The starting design is a helical minibinder of 79 residues, directed at an HTH cro/C1-type domain-containing protein from Bacillota.

Target sequence: MYIGDIIKAFREEHQLSQETFAAKAGLTVSEINTLEQNFQDGSSTPVPVAIRQIKGIAQAMEQPMPVIMSQIPSNQQVVVNVVAESDQPHAK

Starting binder sequence: SSEEEIVRALAEELVELVKGKHPSEEKISKVLLAVAKHLPGSFNQKMVDLFREVFRENGLDESNEVVRAIFEVLELMAN

Structure prediction before any mutation:
Amino acid sequence: MYIGDIIKAFREEHQLSQETFAAKAGLTVSEINTLEQNFQDGSSTPVPVAIRQIKGIAQAMEQPMPVIMSQIPSNQQVVVNVVAESDQPHAK
Amino acid sequence: SSEEEIVRALAEELVELVKGKHPSEEKISKVLLAVAKHLPGSFNQKMVDLFREVFRENGLDESNEVVRAIFEVLELMAN
């Protein structure tokens, strides 16, 4: 299951809107909606999920973060934000 | 224990990635996911301490920015 499927199943089980879940997770509604689409626009590539987002999702679901991480498929990228190289055009 | 053996193996894999010329975020994140997949309900501070011990044995500590980022994630996973 992609992270978006995990979120949607939890929301439906607990009768939560995207807005309410996002507030519990400390994330924006846009972030939750994007994750629930599962794929980037017109692509077979799963939407990447940041560590910050996984932490918020785990908090909203009241589950340990590693439990949520263990359910993410290996083909869904987890963004760790390794400091050695940033998204800035400045590279060493 | 088998959990300690898993932690040491994953820590050594992370050490290898950090010592590389250009550490790959993608490869590092895959190892961190493997930690979660092997230890989902049992990951704790003792395991984070074991990661630190393995890193220190290999001359790595949080003066390295990549190491700092890795331990930030591991600490989040332990809480």

The binder meets the target mainly through helices 2 and 4. On helix 2, Glu25, Ser29 and Leu32 lie along the target's loop from Val78 to Val82, while Leu33, Ala36 and Lys37 face the region around its Met69. Pro40, in the following loop, rests on target Val67. Helix 4 contributes Val66, Ala69, Val73, Leu76 and Met77.

All structures and binding changes here are computed from modelled interfaces, and none is measured. Each design is built on and compared with the best so far, called the reference.

## Position 76

What does Leu76Ala do? Computed binding goes down. Leucine on helix 4 packs against the target's Lys55, and alanine is probably too short to reach it. The mutant has no reliable pose in which to check this.

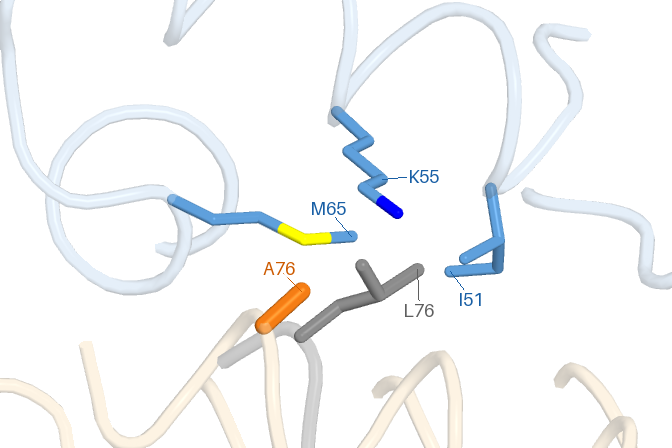
Leu76Ala near target Ile51, Lys55 and Met65, with the old side chain gray, the new one orange and target residues blue. Throughout, dashed lines are the polar contacts of just the one model drawn; only those that persist from model to model count as bonds in the text.

## Positions 32, 37 and 43

How do Leu32Tyr, Lys37Arg and Phe43His fare together? They are disfavored by the calculation. In the reference, Leu32 touches target Val80, Lys37 hydrogen-bonds to the backbone of target Ser70 and Ile72, and Phe43 has no steady partner. The mutant cannot be placed with confidence, and no single mutation can be blamed.

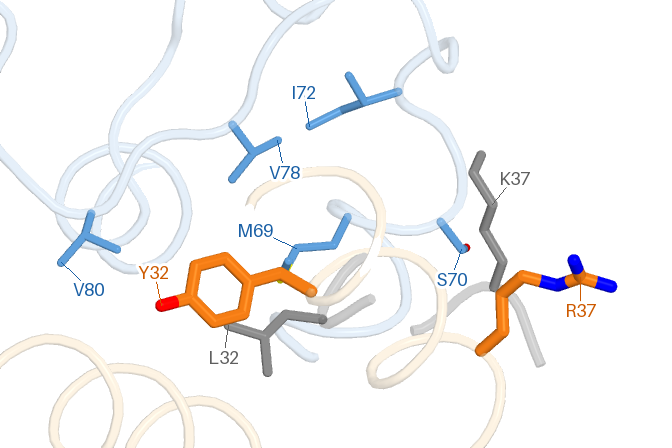
Leu32Tyr and Lys37Arg with target Met69, Ser70, Ile72, Val78 and Val80.

## Position 41

What follows from Gly41Tyr? Computed binding goes up sharply. Glycine in this loop makes no lasting contact, whereas tyrosine packs against the target's Val67. The ring likely extends the nonpolar cover that Pro40 already gives that valine. This design becomes the reference.

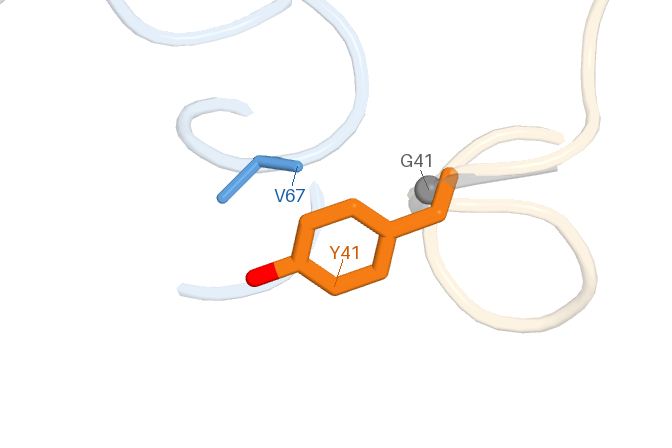
Gly41Tyr beside target Val67.

## Position 30

Does Lys30Phe make a difference? It is computed to be unfavorable. Both side chains on helix 2 only graze the target's Ser74, so the contacts leave the decline unexplained.

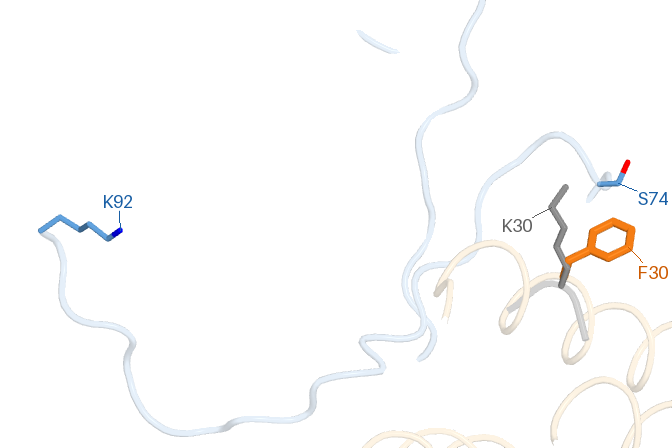
Lys30Phe with target Ser74 and Lys92.

## Position 36

What is the effect of Ala36Ser? Computed binding goes down. Serine keeps alanine's contacts with target Pro66 and Met69 and adds Ser70. Its hydroxyl probably suits this nonpolar spot poorly, since burying a polar group is costly without a hydrogen bond in return.

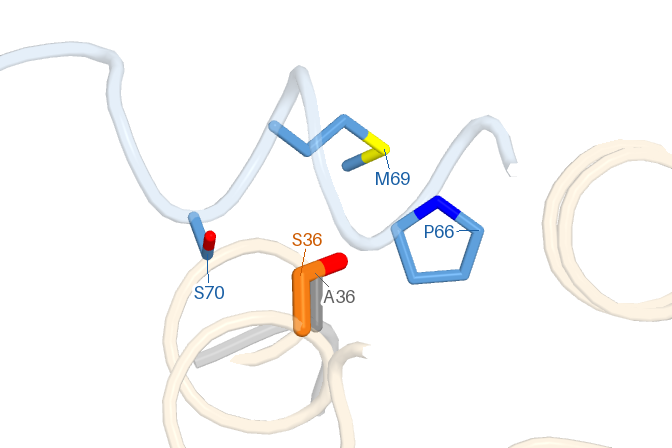
Ala36Ser with target Pro66, Met69 and Ser70.

## Position 37

How does Lys37Met compare? The calculation disfavors it. Methionine still lies against target Ser70, but lysine's hydrogen bonds to the backbone of Ser70 and Ile72 are gone. This position seems to need a donor at the tip of its side chain.

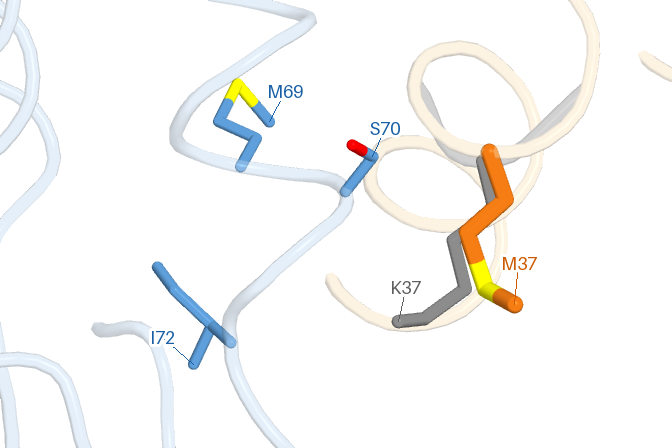
Lys37Met with target Met69, Ser70 and Ile72.

## Position 66

What comes of Val66Thr? Computed binding is essentially unchanged. Threonine has nearly the shape of valine and sits against target Val82 in its place. The reference keeps valine.

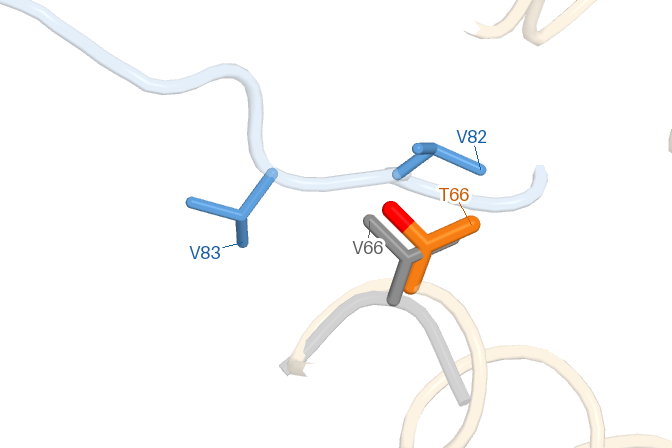
Val66Thr beside target Val82 and Val83.

## Position 37 again

What about Lys37Arg alone? Computed binding goes up. Arginine keeps the packing on target Ser70 and the hydrogen bond to Ile72's backbone, though it loses the bond to Ser70. Its broad guanidinium group may fit this backbone better, but the contacts do not establish why.

Arg37 joins Tyr41 in the reference. In hindsight, the earlier triple mutant's decline more likely arose from Leu32Tyr or Phe43His.

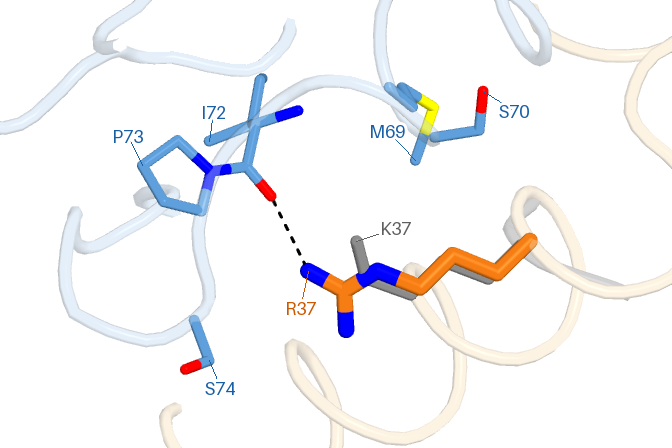
Lys37Arg with target Met69, Ser70, Ile72, Pro73 and Ser74.

## Positions 29, 65 and 76

What happens with Ser29Ala, Glu65Pro and Leu76Asp? The set is favored by the calculation. In the reference, Leu76 makes a backbone hydrogen bond with target Lys55, whereas Asp76 packs against that lysine and forms a salt bridge. Ala29 trades serine's bond to the target's Val78 backbone for packing on Val80, and Pro65 loses glutamate's faint touch on target Val82. Binder Glu25 also shifts its hydrogen bond from the backbone of target Asn81 to that of Val82.

The charge pair is a plausible contributor, although no mutation is isolated. All three are carried forward.

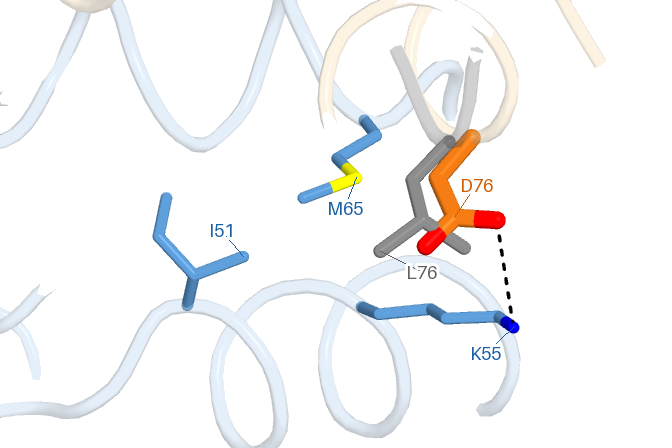
Leu76Asp with target Ile51, Lys55 and Met65.

## Positions 25, 36 and 40

How do Glu25Val, Ala36Trp and Pro40Trp perform? Computed binding goes down steeply, and no trustworthy pose emerges. Valine cannot make Glu25's side-chain bond to the target's Val82 backbone. The tryptophans may crowd target Pro66, Val67 and Met69, where alanine and proline sit in the reference. These effects cannot be separated.

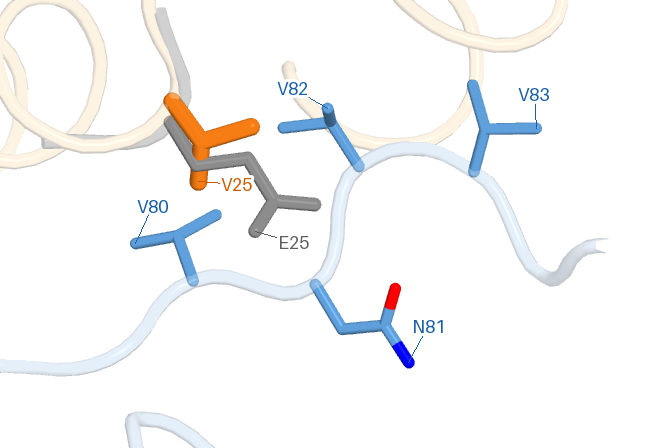
Glu25Val, laid onto the reference's pose, with target Val80, Asn81, Val82 and Val83.

## Position 19

Does Lys19Arg matter? It is computed to be about neutral. Neither side chain on helix 1 holds a contact with the target, and the charge is conserved. Lysine stays.

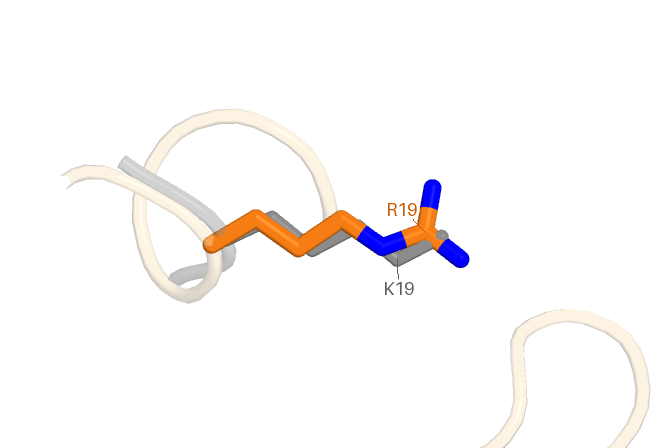
Lys19Arg, with no target residue close enough to draw.

## Positions 34, 39 and 50

What do Ala34Gly, Leu39Met and Leu50Arg bring? Computed binding hardly moves. Binder positions 34 and 50 have no steady target contact before or after, and Met39 only brushes target Pro66, as leucine does. None is adopted.

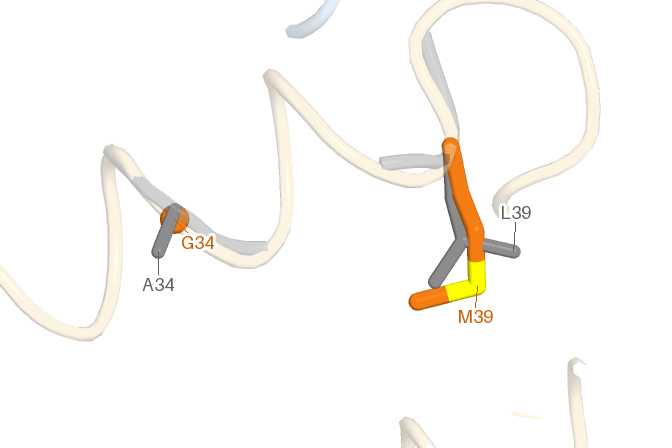
Leu39Met and Ala34Gly, with no target residue near enough to show.

## Position 66 again

How does Val66Thr fare on the current reference? The calculation again finds little difference. Threonine now hydrogen-bonds to the backbone of target Val82 and packs on Val83, where valine packs on Val82. Binder Ile70 gains contact with target Val82, while binder Leu32 loses target Val80. The gains and losses may cancel, and valine remains.

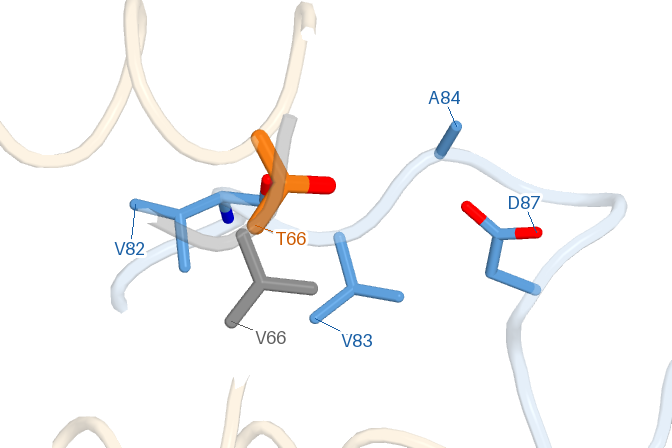
Val66Thr with target Val82, Val83, Ala84 and Asp87.

## Position 77

What is the result of Met77Tyr? It is strongly disfavored by the calculation. Tyrosine on helix 4 retains methionine's contacts with target Pro66 and Met69 and reaches Met65 too. A rigid ring with a hydroxyl probably fits this nonpolar surface less well than a flexible chain.

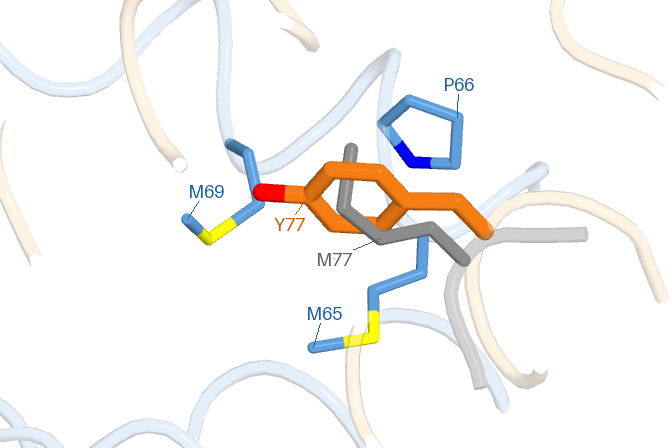
Met77Tyr with target Met65, Pro66 and Met69.

## Position 33

How does Leu33Phe turn out? Computed binding goes down by a large margin. Phenylalanine adds target Ile51, Ile54 and Ile72 to leucine's partners, Met69 and Val78, but binder Leu32 loses target Val80. The ring may be too bulky to let helix 2 seat as before, so touching more residues need not mean fitting better.

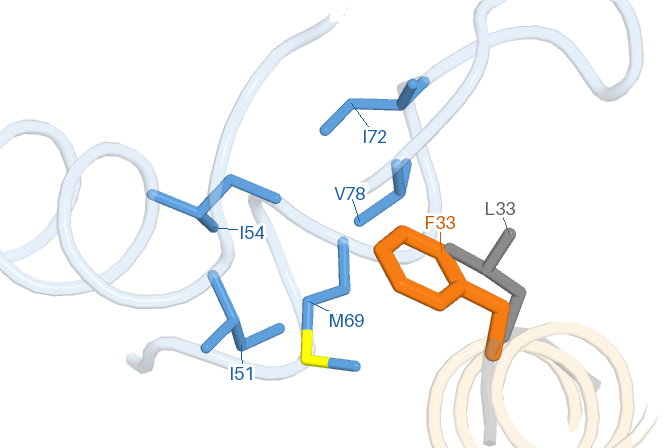
Leu33Phe among target Ile51, Ile54, Met69, Ile72 and Val78.

## Positions 33, 39 and 66

What do Leu33Tyr, Leu39Arg and Val66Tyr do together? They are computed to be highly unfavorable. Tyr33 keeps target Met69 but leaves Val78 for Ile72 and Ser74, hydrogen-bonding to their backbone. Arg39 loses leucine's light touch on target Pro66, and Tyr66 stays on target Val82.

Elsewhere in the binder, Pro40 gains contact with Ser70, Leu32 loses Val80, and Arg37 loses its bond to Ile72. Bulk at position 33 is a suspect, given the phenylalanine result, but the other mutations may contribute.

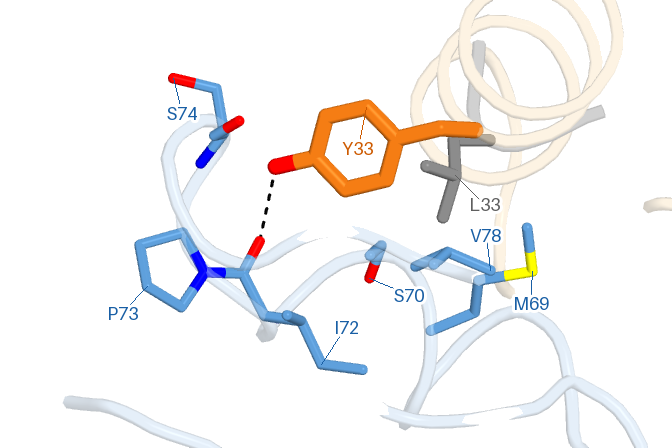
Leu33Tyr with target Met69, Ser70, Ile72, Pro73, Ser74 and Val78.

## Position 40

What does Pro40Ile change? Computed binding goes down markedly. Isoleucine keeps the contact with target Val67 and adds Ser70, which does not account for the drop. Proline restricts the backbone and may hold this loop, with Tyr41, in a suitable shape.

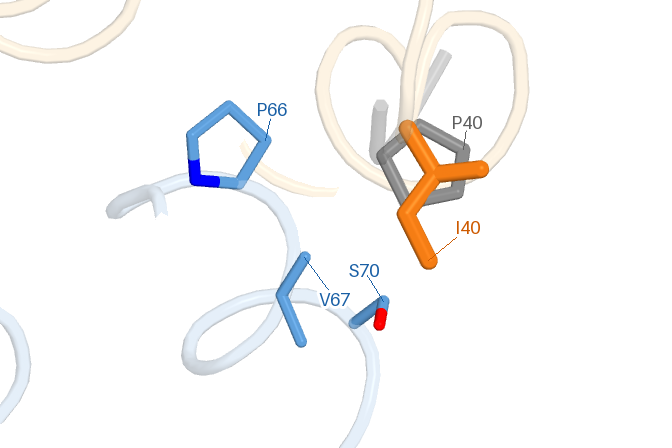
Pro40Ile with target Pro66, Val67 and Ser70.

## Position 36 again

How does Ala36Gln fare? The calculation disfavors it heavily and gives no dependable pose. Alanine lies against target Pro66 and Met69, where a longer, polar side chain probably finds little room. That reading agrees with the serine and tryptophan designs.

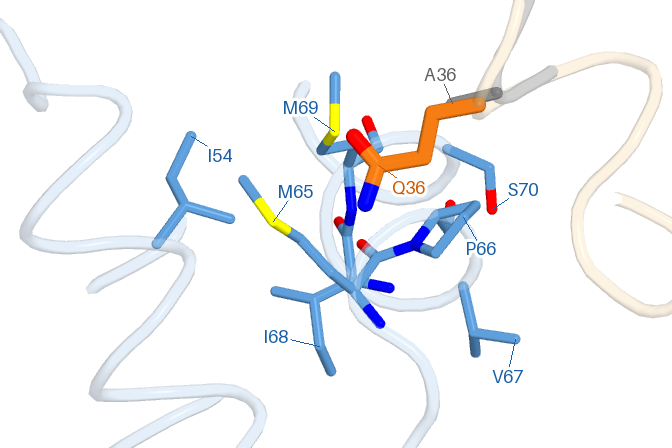
Ala36Gln, laid onto the reference's pose, near target Met65, Pro66, Val67, Met69 and Ser70.

## What the target wants

The best design carries Ser29Ala, Lys37Arg, Gly41Tyr, Glu65Pro and Leu76Asp. Its computed binding is far above that of the start, and its interface is predicted with confidence.

Final binder sequence: SSEEEIVRALAEELVELVKGKHPSEEKIAKVLLAVARHLPYSFNQKMVDLFREVFRENGLDESNPVVRAIFEVLEDMAN

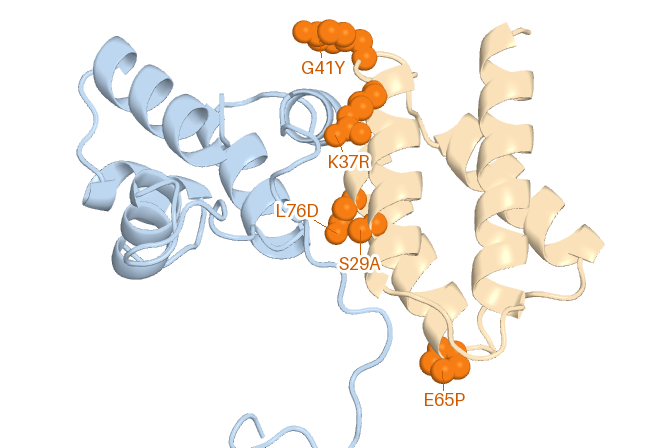
The final complex, with the target pale blue, the binder pale orange and side chains that differ from the start as orange spheres.

The predictions favor nonpolar side chains of modest size around the target's Met69: leucine at binder position 33, alanine at 36 and methionine at 77. Over target Val67, they favor Pro40 with an aromatic neighbor, Tyr41, the largest gain from a single mutation. Binder Ile28, Ala29, Leu32, Val66 and Ala69 cover target Val80 and Val82, with threonine tolerated at 66, and binder Val73 covers target Ile51.

Polar groups appear most useful where they have a partner. Arg37 and Glu25 bond to the target's backbone at Ile72 and Val82, and Asp76 pairs with its Lys55, although neither acid is tested alone.

The predictions argue against aromatic rings at binder positions 30, 33 and 77, polar or bulky residues at 36, losing the donor at 37, replacing Pro40, and trimming position 76 to alanine.